The starting design is an antibody Fv, a pair of heavy and light variable domains, modelled against a CBS domain-containing protein from Bacillota. The target sequence may represent just one domain of that protein.

Starting design: VH: QVQLQQSGAELVKPGASVKLSCKASGYTFTSFFINWVRQRPEQGLEWIGWINPASGKTQYNEKFKGKATLTTDTSSSTAYMQLSRLTSEDSAVYFCARKDSFNNEVYWGQGTLVTVSA VL: DIVMTQSPATLSVTPGDRVSLSCRASQSIVGYVHWYQQKSHESPRLLIKYYSQRASGIPSRFSGSGSGSDFTLSINSVEPEDVGVYYCQNVKDGAWTFGAGTKLELK

Target: MNILVLLIPKSQVEFVEDTFTIRQTIEKMSHHHYSAIPVINGKGEYVGTIKEGDLLWYIKENCDLNYKNAEHICIKEINRIKDNIAINSRQTVEELLDLSMEQNFIPVVDDFNHFIGIVTRKSIIKYLIKNKN

The predicted pose of the binder on its target:
């Protein structure tokens, strides 16, 4: 099975750039009701995942974070506990399924780590339901 | 651009304490944890612990509790590790390291050699 | 506590050889495995992040694979400059766990 059959392409995915501030990231996540969002850099490479928990932990550990400070702090400057692991389109379906047990979405990248889209747990389940016999 | 500059080599006697420094530059010091790693001669890497410069919060490898104490001075962007009650088993190179959140790179200091000798 | 077991302890090679270095975790760790190279008298250098992704500037002859608790670093065609010690690392809840390392040396 080709992983690309399950791909939600980059053009249909909400993501943020690594130059986004905390405020810009929160606004984009809240607008789409996302608990986690992929991050790319200026070269189009996948560099990590921001989760609401990462932002909450940053605020908890940095008592001085407020609305004004959130406009000046780039998401590059926050420590993240756990990034979603990306998969290359050439990797096996077994690797994809293993990741899906731990991640709601799996970023998909090319050989140069350029972000090309995601696979969701939902799309995997839909495919498996459609193809059961 | 991110640089971690560690203090120079130390020669100390058994039973003494030593305080090693790790000066950070090229980034916002309080935004990232500083990790410390030990490497004894011809042995592998051993994680000692981390410190969050923003809060002073720490986590230690159980093996190093009571041996290592991590602190920071945010005004000088410097992390410190104090090693107490030194024995010959503590002779090693000690590294500080900062993890880059977005490229998942680790920025290592150059290491500090500590030699414990009577 | 997670234990990372690397094998072999030492690997003697000839330039051009294809080699594989093994790292096994005491329990499933998904893909939160990183690989480092340390040359003599140097700080460690990240090679592979998240079990399979090459770090910036790492030559394509290095690759990583695995799943669950078993992970492999592969060097497709060893070069003399690849001499050094290779460590696998797991990060869980902020704690770093290293394997004991595999020493790669020339015959």
């Amino acid at each position: 099975m080709n992983i690309l059959v399950l791909l939600i392409p980059k053009s249909q995915v909400e993501f943020v750039e690594d130059t986004f501030t905390i405020r810009q990231t929160i606004e984009k996540m809240s607008h789409h009701h996302y608990s986690a969002i992929p991050v790319i850099n200026g070269k189009g490479e996948y560099v990590g995942t921001i989760k609401e928990g990462d932002l909450l932990w940053y605020i908890k550990e940095n008592c001085d974070l407020n609305y004004k400070n959130a406009e000046h702090i780039c998401i590059k400057e926050i420590n993240r506990i756990k990034d979603n692991i990306a998969i290359n389109s050439r990797q096996t379906v077994e690797e994809l399924l293993d990741l899906s047990m731990e991640q709601n979405f799996i970023p998909v990248v090319d050989d140069f780590n350029h972000f090309i889209g995601i696979v969701t747990r939902k799309s995997i389940i839909k495919y498996l339901i459609k193809n059961k016999n | 651009q991110v640089q971690l500059q560690q203090s120079g080599a130390e020669l100390v006697k058994p039973g003494a304490s030593v305080k090693l420094s790790c000066k950070a530059s090229g980034y916002t010091f309080t935004s990232f944890f500083i990790n410390w790693v030990r490497q004894r001669p011809e042995q592998g890497l051993e994680w000692i612990g981390w410190i969050n410069p923003a809060s002073g919060k720490t986590q230690y490898n159980e093996k190093f509790k009571g041996k290592a104490t991590l602190t920071t001075d945010t005004s000088s962007s410097t992390a410190y590790m104090q090693l107490s009650r030194l024995t010959s088993e503590d002779s090693a190179v000690y590294f500080c390291a900062r993890k880059d959140s977005f490229n998942n790179e680790v920025y290592w200091g150059q290491g500090t050699l500590v030699t414990v000798s009577a | 506590d997670i234990v990372m077991t690397q094998s072999p302890a030492t690997l003697s090679v000839t330039p051009g050889d294809r080699v594989s270095l093994s790292c096994r975790a005491s329990q499933s760790i998904v893909g939160y495995v990183h690989w480092y190279q340390q040359k003599s008298h140097e700080s460690p250098r990240l090679l592979i992040k998240y079990y399979s992704q090459r770090a910036s500037g790492i030559p394509s002859r290095f690759s990583g694979s695995g799943s669950g608790s078993d992970f492999t670093l592969s060097i497709n065609s060893v070069e003399p400059e690849d001499v050094g010690v290779y460590y696998c690392q797991n990060v869980k809840d902020g704690a770093w766990t290293f394997g004991a390392g595999t020493k790669l040396e020339l015959k």

All structures here are predictions, and every effect on binding is computed from them, not measured. Numbering runs sequentially along each chain, without an antibody scheme. Binder residues are marked heavy or light, and all others belong to the target.

At the start, CDR-H1 gathers around target E77, while heavy F102 in CDR-H3 nestles among D18, V39, V47, I75, K76 and R80. Light Y32, light Y50 and light Y51 surround target I85.

## Light K92Y

Light K92, in CDR-L3, has no lasting contact with the target. What happens when it becomes tyrosine?

Result: Predicted binding is about the same, and the starting design remains the running best. Tyrosine finds no steady partner either, which probably explains why trading a charge for a ring matters little.

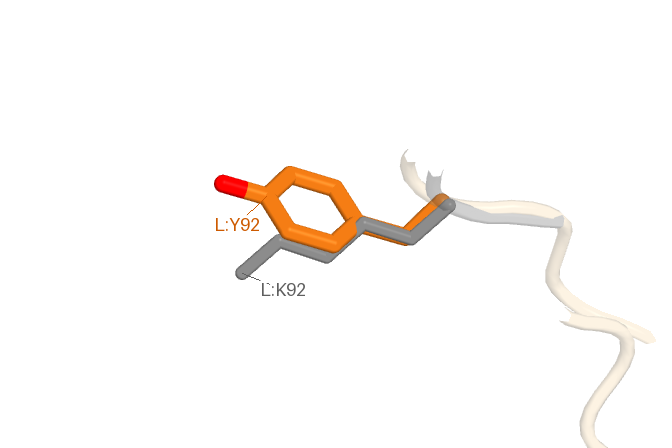
Light K92Y is shown with the old side chain gray and the new one orange; target residues, blue in close-ups, are too distant to appear here. In every panel, a dashed line is a polar contact in that particular model; the discussion ignores those that don't recur across predictions.

## Light Y51L

Light Y51, in CDR-L2, rests against I85 and hydrogen-bonds to Q91 and E95. How does leucine fare in its place?

Result: The mutant is predicted to bind far more weakly and is set aside. It cannot be placed reliably on the target, so its contacts are unknown. Leucine lacks both the flat ring and the hydroxyl, and either loss could matter.

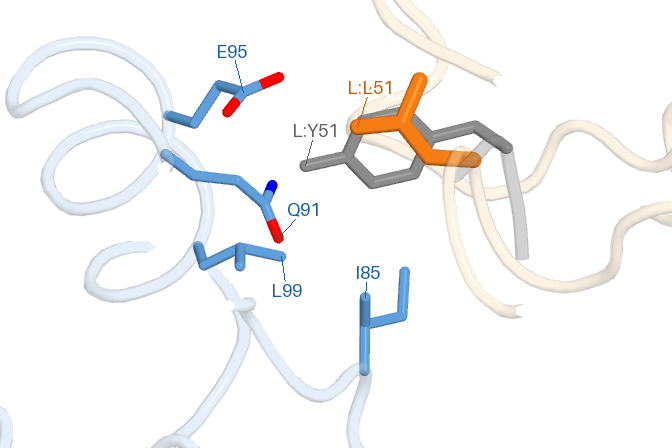
Light Y51L is shown with target I85, Q91, E95 and L99.

## Heavy A54T

Heavy A54, in CDR-H2, only grazes E61 and N62 on a target helix. What does threonine do here?

Result: The calculation strongly disfavors it, and alanine stays. No dependable binding arrangement emerges. Threonine's branched side chain may be too bulky so near the helix, but there are no contacts to confirm this.

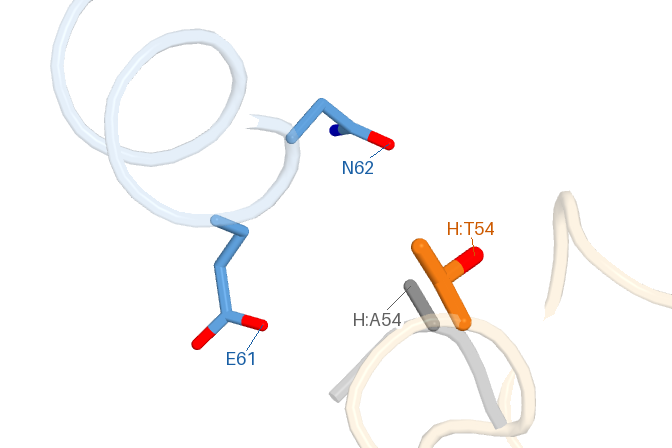
Heavy A54T appears beside target E61 and N62.

## Heavy S101Y

Heavy S101, in CDR-H3, hydrogen-bonds to the backbone of I78 and, through its own backbone, to R80. What comes of replacing it with tyrosine?

Result: Predicted binding hardly changes, so the running best keeps serine. Tyrosine lies along E77, I78 and N79 and preserves the bond to R80, but the bond to I78 goes, as does the packing of heavy F102 against R80. The gains and losses may cancel.

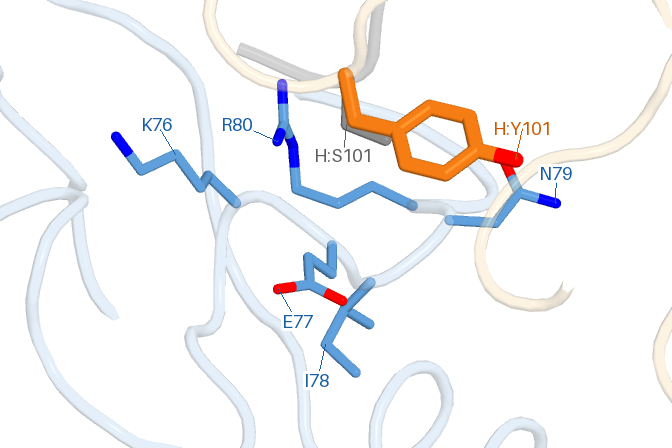
Heavy S101Y is drawn with the target stretch from K76 to R80.

## Light S52L

Light S52, in CDR-L2, makes only glancing contact with Q91. How does leucine compare?

Result: This mutant is predicted to bind more tightly and becomes the running best. Leucine packs against I87 and N88, probably covering surface that serine is too small to reach. Light Q53 also gains hydrogen bonds to N113 and the Y46 backbone, and light Y50 takes over a bond to the D83 backbone from light Y32.

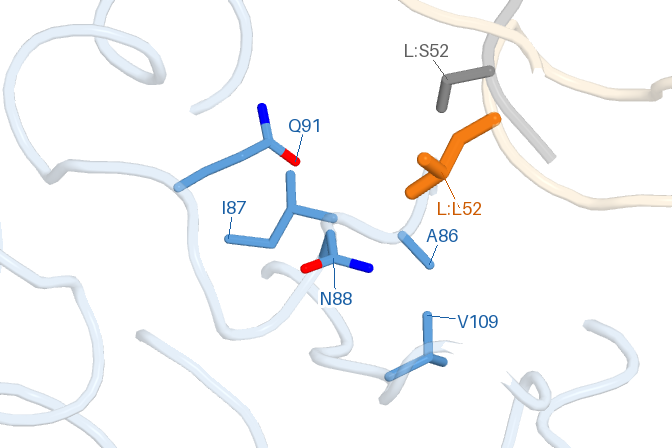
Light S52L is shown among target A86, I87, N88, Q91 and V109.

## Light K92Y with light L52

With light L52 in place, light K92 still has no stable target partner. What does tyrosine do in this setting?

Result: Here the replacement is predicted to weaken binding, and lysine stays. Tyrosine again makes no lasting contact, while heavy F102 loses its packing against I50. The contacts do not explain how the two are linked.

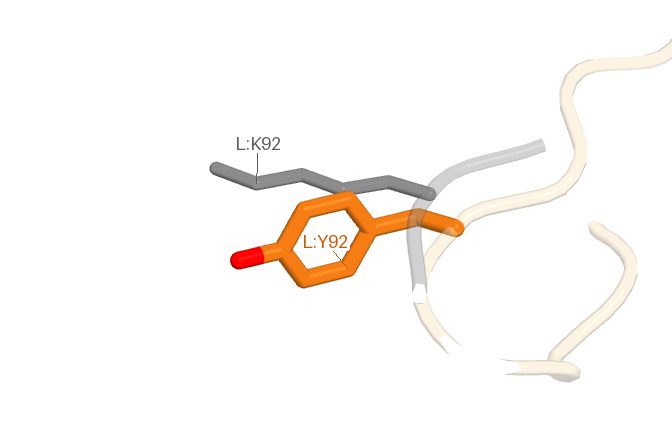
Light K92Y is shown with no target residue near enough to draw.

## Light K49R

Light K49, a framework residue just before CDR-L2, brushes V47. What follows when arginine replaces it?

Result: The calculation favors the replacement, which joins light S52L in the running best. Arginine hydrogen-bonds to the backbone of Y46, although heavy S101 loses a bond to the K76 backbone. Both side chains are positive, so the benefit likely comes from arginine's longer reach and broad set of hydrogen-bond donors.

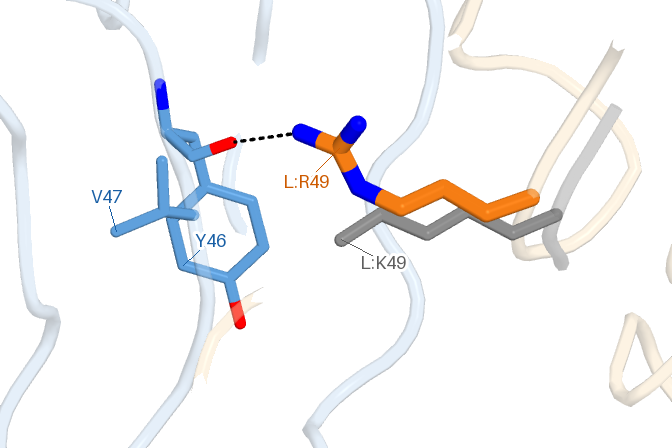
Light K49R appears with target Y46 and V47.

## Light Y51V

Light Y51 now lies against I85 and hydrogen-bonds to Q91 and the backbone of A86. What is the effect of valine?

Result: The mutant is predicted to bind more weakly, so tyrosine is retained. Valine has no steady hold on the target, and packing is lost between light V30 and L99 and between light L52 and N88. Taken with the earlier leucine mutant, this suggests that hydrophobicity alone cannot replace tyrosine's ring and polar tip.

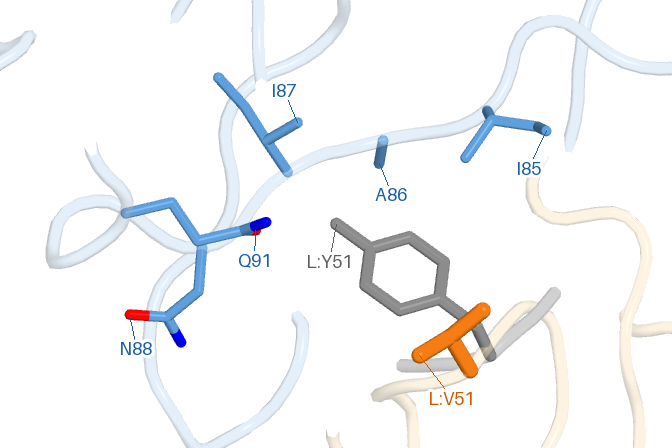
Light Y51V is drawn with target I85, A86, I87, N88 and Q91.

## Heavy S31D

In the running best, heavy S31 of CDR-H1 touches and hydrogen-bonds to Y58, and its backbone pairs with that of N79. How does aspartate fare?

Result: It is predicted to weaken binding greatly and is not kept. Aspartate holds no consistent contact. Heavy T30 also loses its bond to N62, heavy F32 its packing on I78, and heavy A54 its packing on E61. Repulsion from acidic E61 and E77 is a plausible cause.

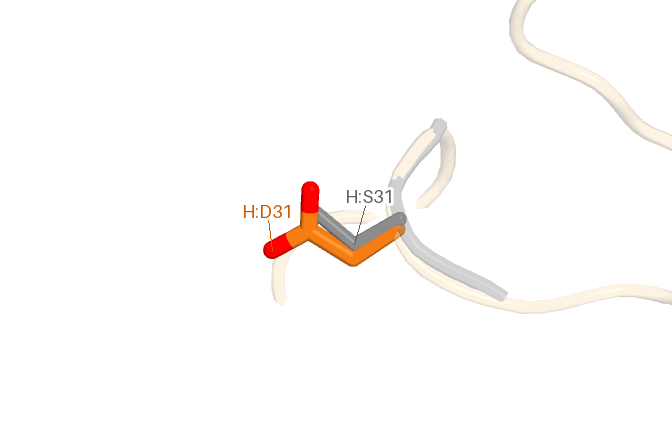
Heavy S31D is shown with the old binder laid onto the new pose and no target residue close enough to draw.

## Heavy S31R

What if the same serine, with its links to Y58 and N79, becomes arginine?

Result: The calculation has no clear preference, and serine stays. Arginine lies against I73 and E77 and forms a salt bridge with E77. The serine's contacts go, along with the bond from heavy T30 to N62 and the packing of heavy F32 on I78 and N79. A positive charge seems better tolerated than a negative one, but may only repay these losses.

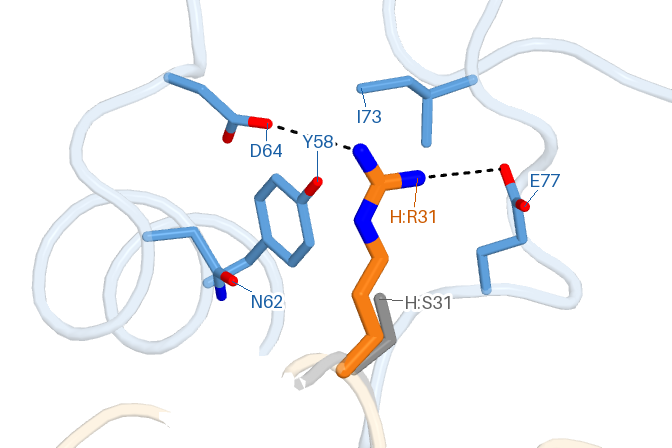
Heavy S31R appears with target Y58, N62, D64, I73 and E77.

## Light L52S

Light L52 sits against I87 and N88. What happens if it returns to serine, now that light R49 is present?

Result: The mutant is predicted to bind much more weakly, so leucine remains. Serine just skims Q91. Heavy S101 regains its bond to the K76 backbone, but heavy T30 loses its bond to N62 and heavy F32 its packing on I78 and N79. The leucine may therefore help seat the whole Fv.

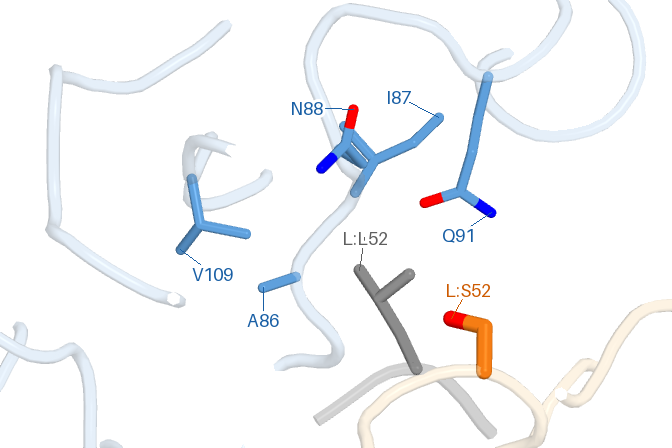
Light L52S is shown with target A86, I87, N88, Q91 and V109.

## Light G31V

Light G31, in CDR-L1, is in faint contact with I85. What does adding a valine side chain do?

Result: The replacement is heavily disfavored by the calculation and is dropped. With no trustworthy placement of the mutant, the reason is uncertain. Valine may crowd the interface, or the loop may need a backbone shape that glycine adopts more easily.

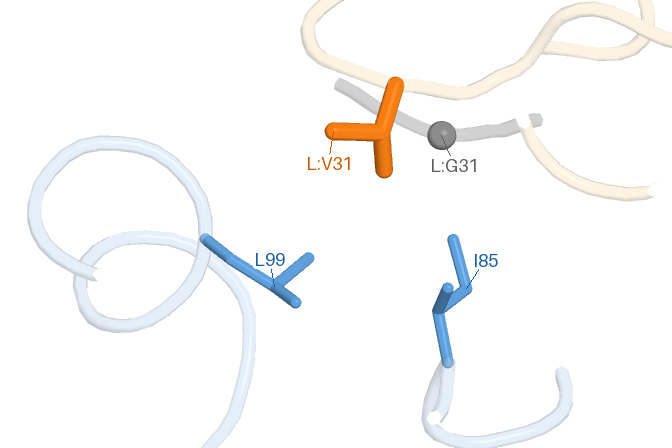
Light G31V is drawn beside target I85 and L99.

## Light L52P

How does proline compare with light L52, which covers I87 and N88?

Result: Weaker binding is predicted, and the running best is unchanged. Proline only grazes A86. Light Y51 loses its bond to the A86 backbone, and light Q53 loses its bond to the Y46 backbone and its packing on N113. Proline probably lacks leucine's reach, and its rigid backbone may reshape the loop.

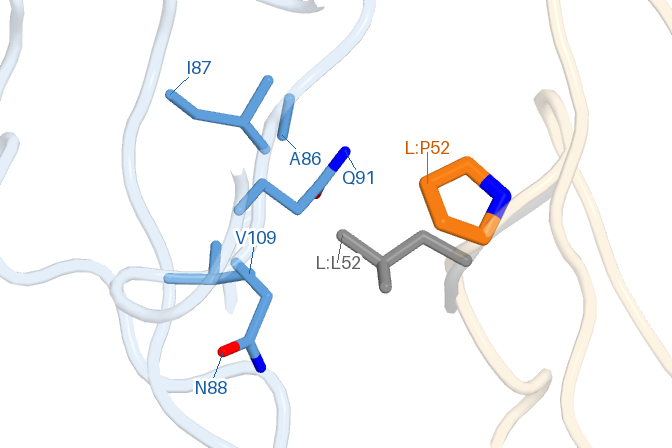
Light L52P appears among target A86, I87, N88, Q91 and V109.

## Heavy S101Q

Heavy S101 now hydrogen-bonds to the backbones of I75 and I78, rests on K76 and bonds to R80 through its own backbone. What does glutamine bring?

Result: The calculation disfavors it, so serine is kept. Glutamine engages only R80, by packing and a bond to that residue's backbone. Heavy T30 loses its bond to N62, and heavy F32 its packing on I78 and N79. A short hydroxyl seems to fit this target loop, and glutamine apparently lacks the broad packing that let tyrosine compensate.

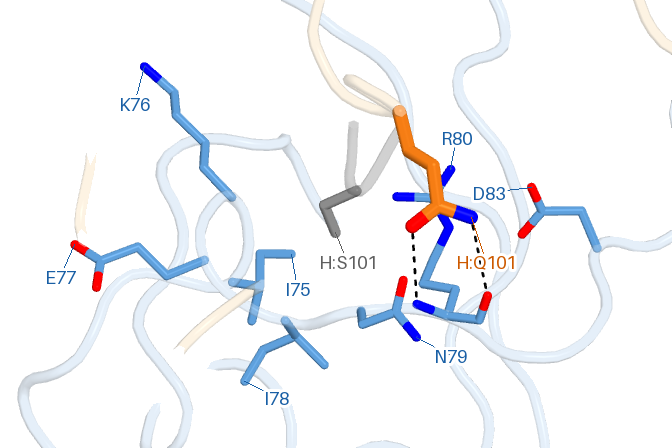
Heavy S101Q is shown with target I75 through R80 and D83.

## Light R49S

Light R49 donates a hydrogen bond to the Y46 backbone. What happens with serine there?

Result: This mutant is predicted to bind more weakly, and arginine stays. Serine makes no persistent contact, and heavy S101 trades its bond to the I75 backbone for one to that of K76. Serine can donate a hydrogen bond too, but is probably too short to span the gap.

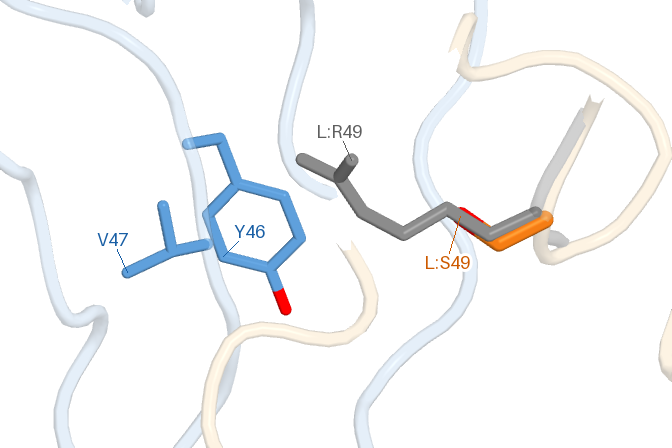
Light R49S is drawn with target Y46 and V47.

## Heavy F33W

Heavy F33, in CDR-H1, lightly touches N79 and I81. How does tryptophan fare in its place?

Result: The replacement is predicted to strengthen binding and enters the running best. Tryptophan packs against both N79 and I81. Its larger double ring likely fills space that phenylalanine leaves open.

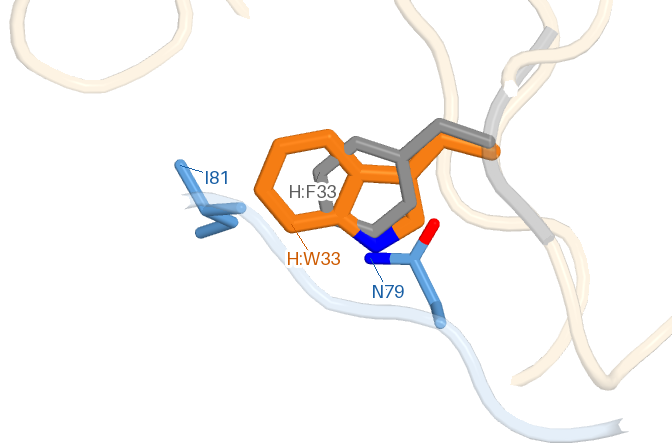
Heavy F33W appears beside target N79 and I81.

## What does this target want from a binder?

The best design overall combines heavy F33W with light K49R/S52L. It is predicted to bind far more tightly than the starting design, and its interface is modelled with confidence.

Its sequence: VH: QVQLQQSGAELVKPGASVKLSCKASGYTFTSFWINWVRQRPEQGLEWIGWINPASGKTQYNEKFKGKATLTTDTSSSTAYMQLSRLTSEDSAVYFCARKDSFNNEVYWGQGTLVTVSA VL: DIVMTQSPATLSVTPGDRVSLSCRASQSIVGYVHWYQQKSHESPRLLIRYYLQRASGIPSRFSGSGSGSDFTLSINSVEPEDVGVYYCQNVKDGAWTFGAGTKLELK

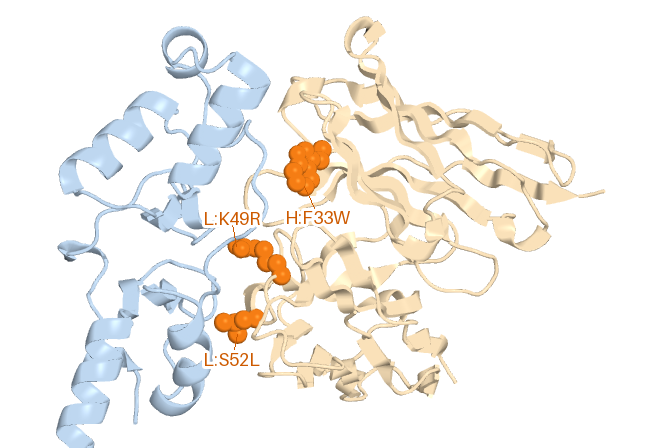
The whole final complex is shown with the target pale blue, the binder pale orange, and the side chains of heavy F33W and light K49R/S52L as orange spheres.

The predictions favor a binder that grips the target from I75 to N88 with aromatic and nonpolar side chains while hydrogen-bonding to its exposed backbone. On the heavy chain, that means tryptophan at position 33 against N79 and I81, with small hydroxyl-bearing serines at 31 and 101. Arginine at heavy 31 and tyrosine at heavy 101 are tolerated without clear gain. Heavy F32, heavy F102, light Y32 and light Y50 also carry the modelled interface, though no replacement tests them.

On the light chain, the predictions favor arginine at 49 to reach the Y46 backbone, tyrosine at 51 to engage both I85 and Q91, and leucine at 52 to cover I87 and N88.

They argue against aspartate at heavy 31, glutamine at heavy 101, and branched side chains in place of the small heavy A54 and light G31. They also disfavor serine at light 49, leucine or valine at light 51, and serine or proline at light 52. Tyrosine at light 92, which finds no steady target partner, offers no predicted benefit and can be a liability.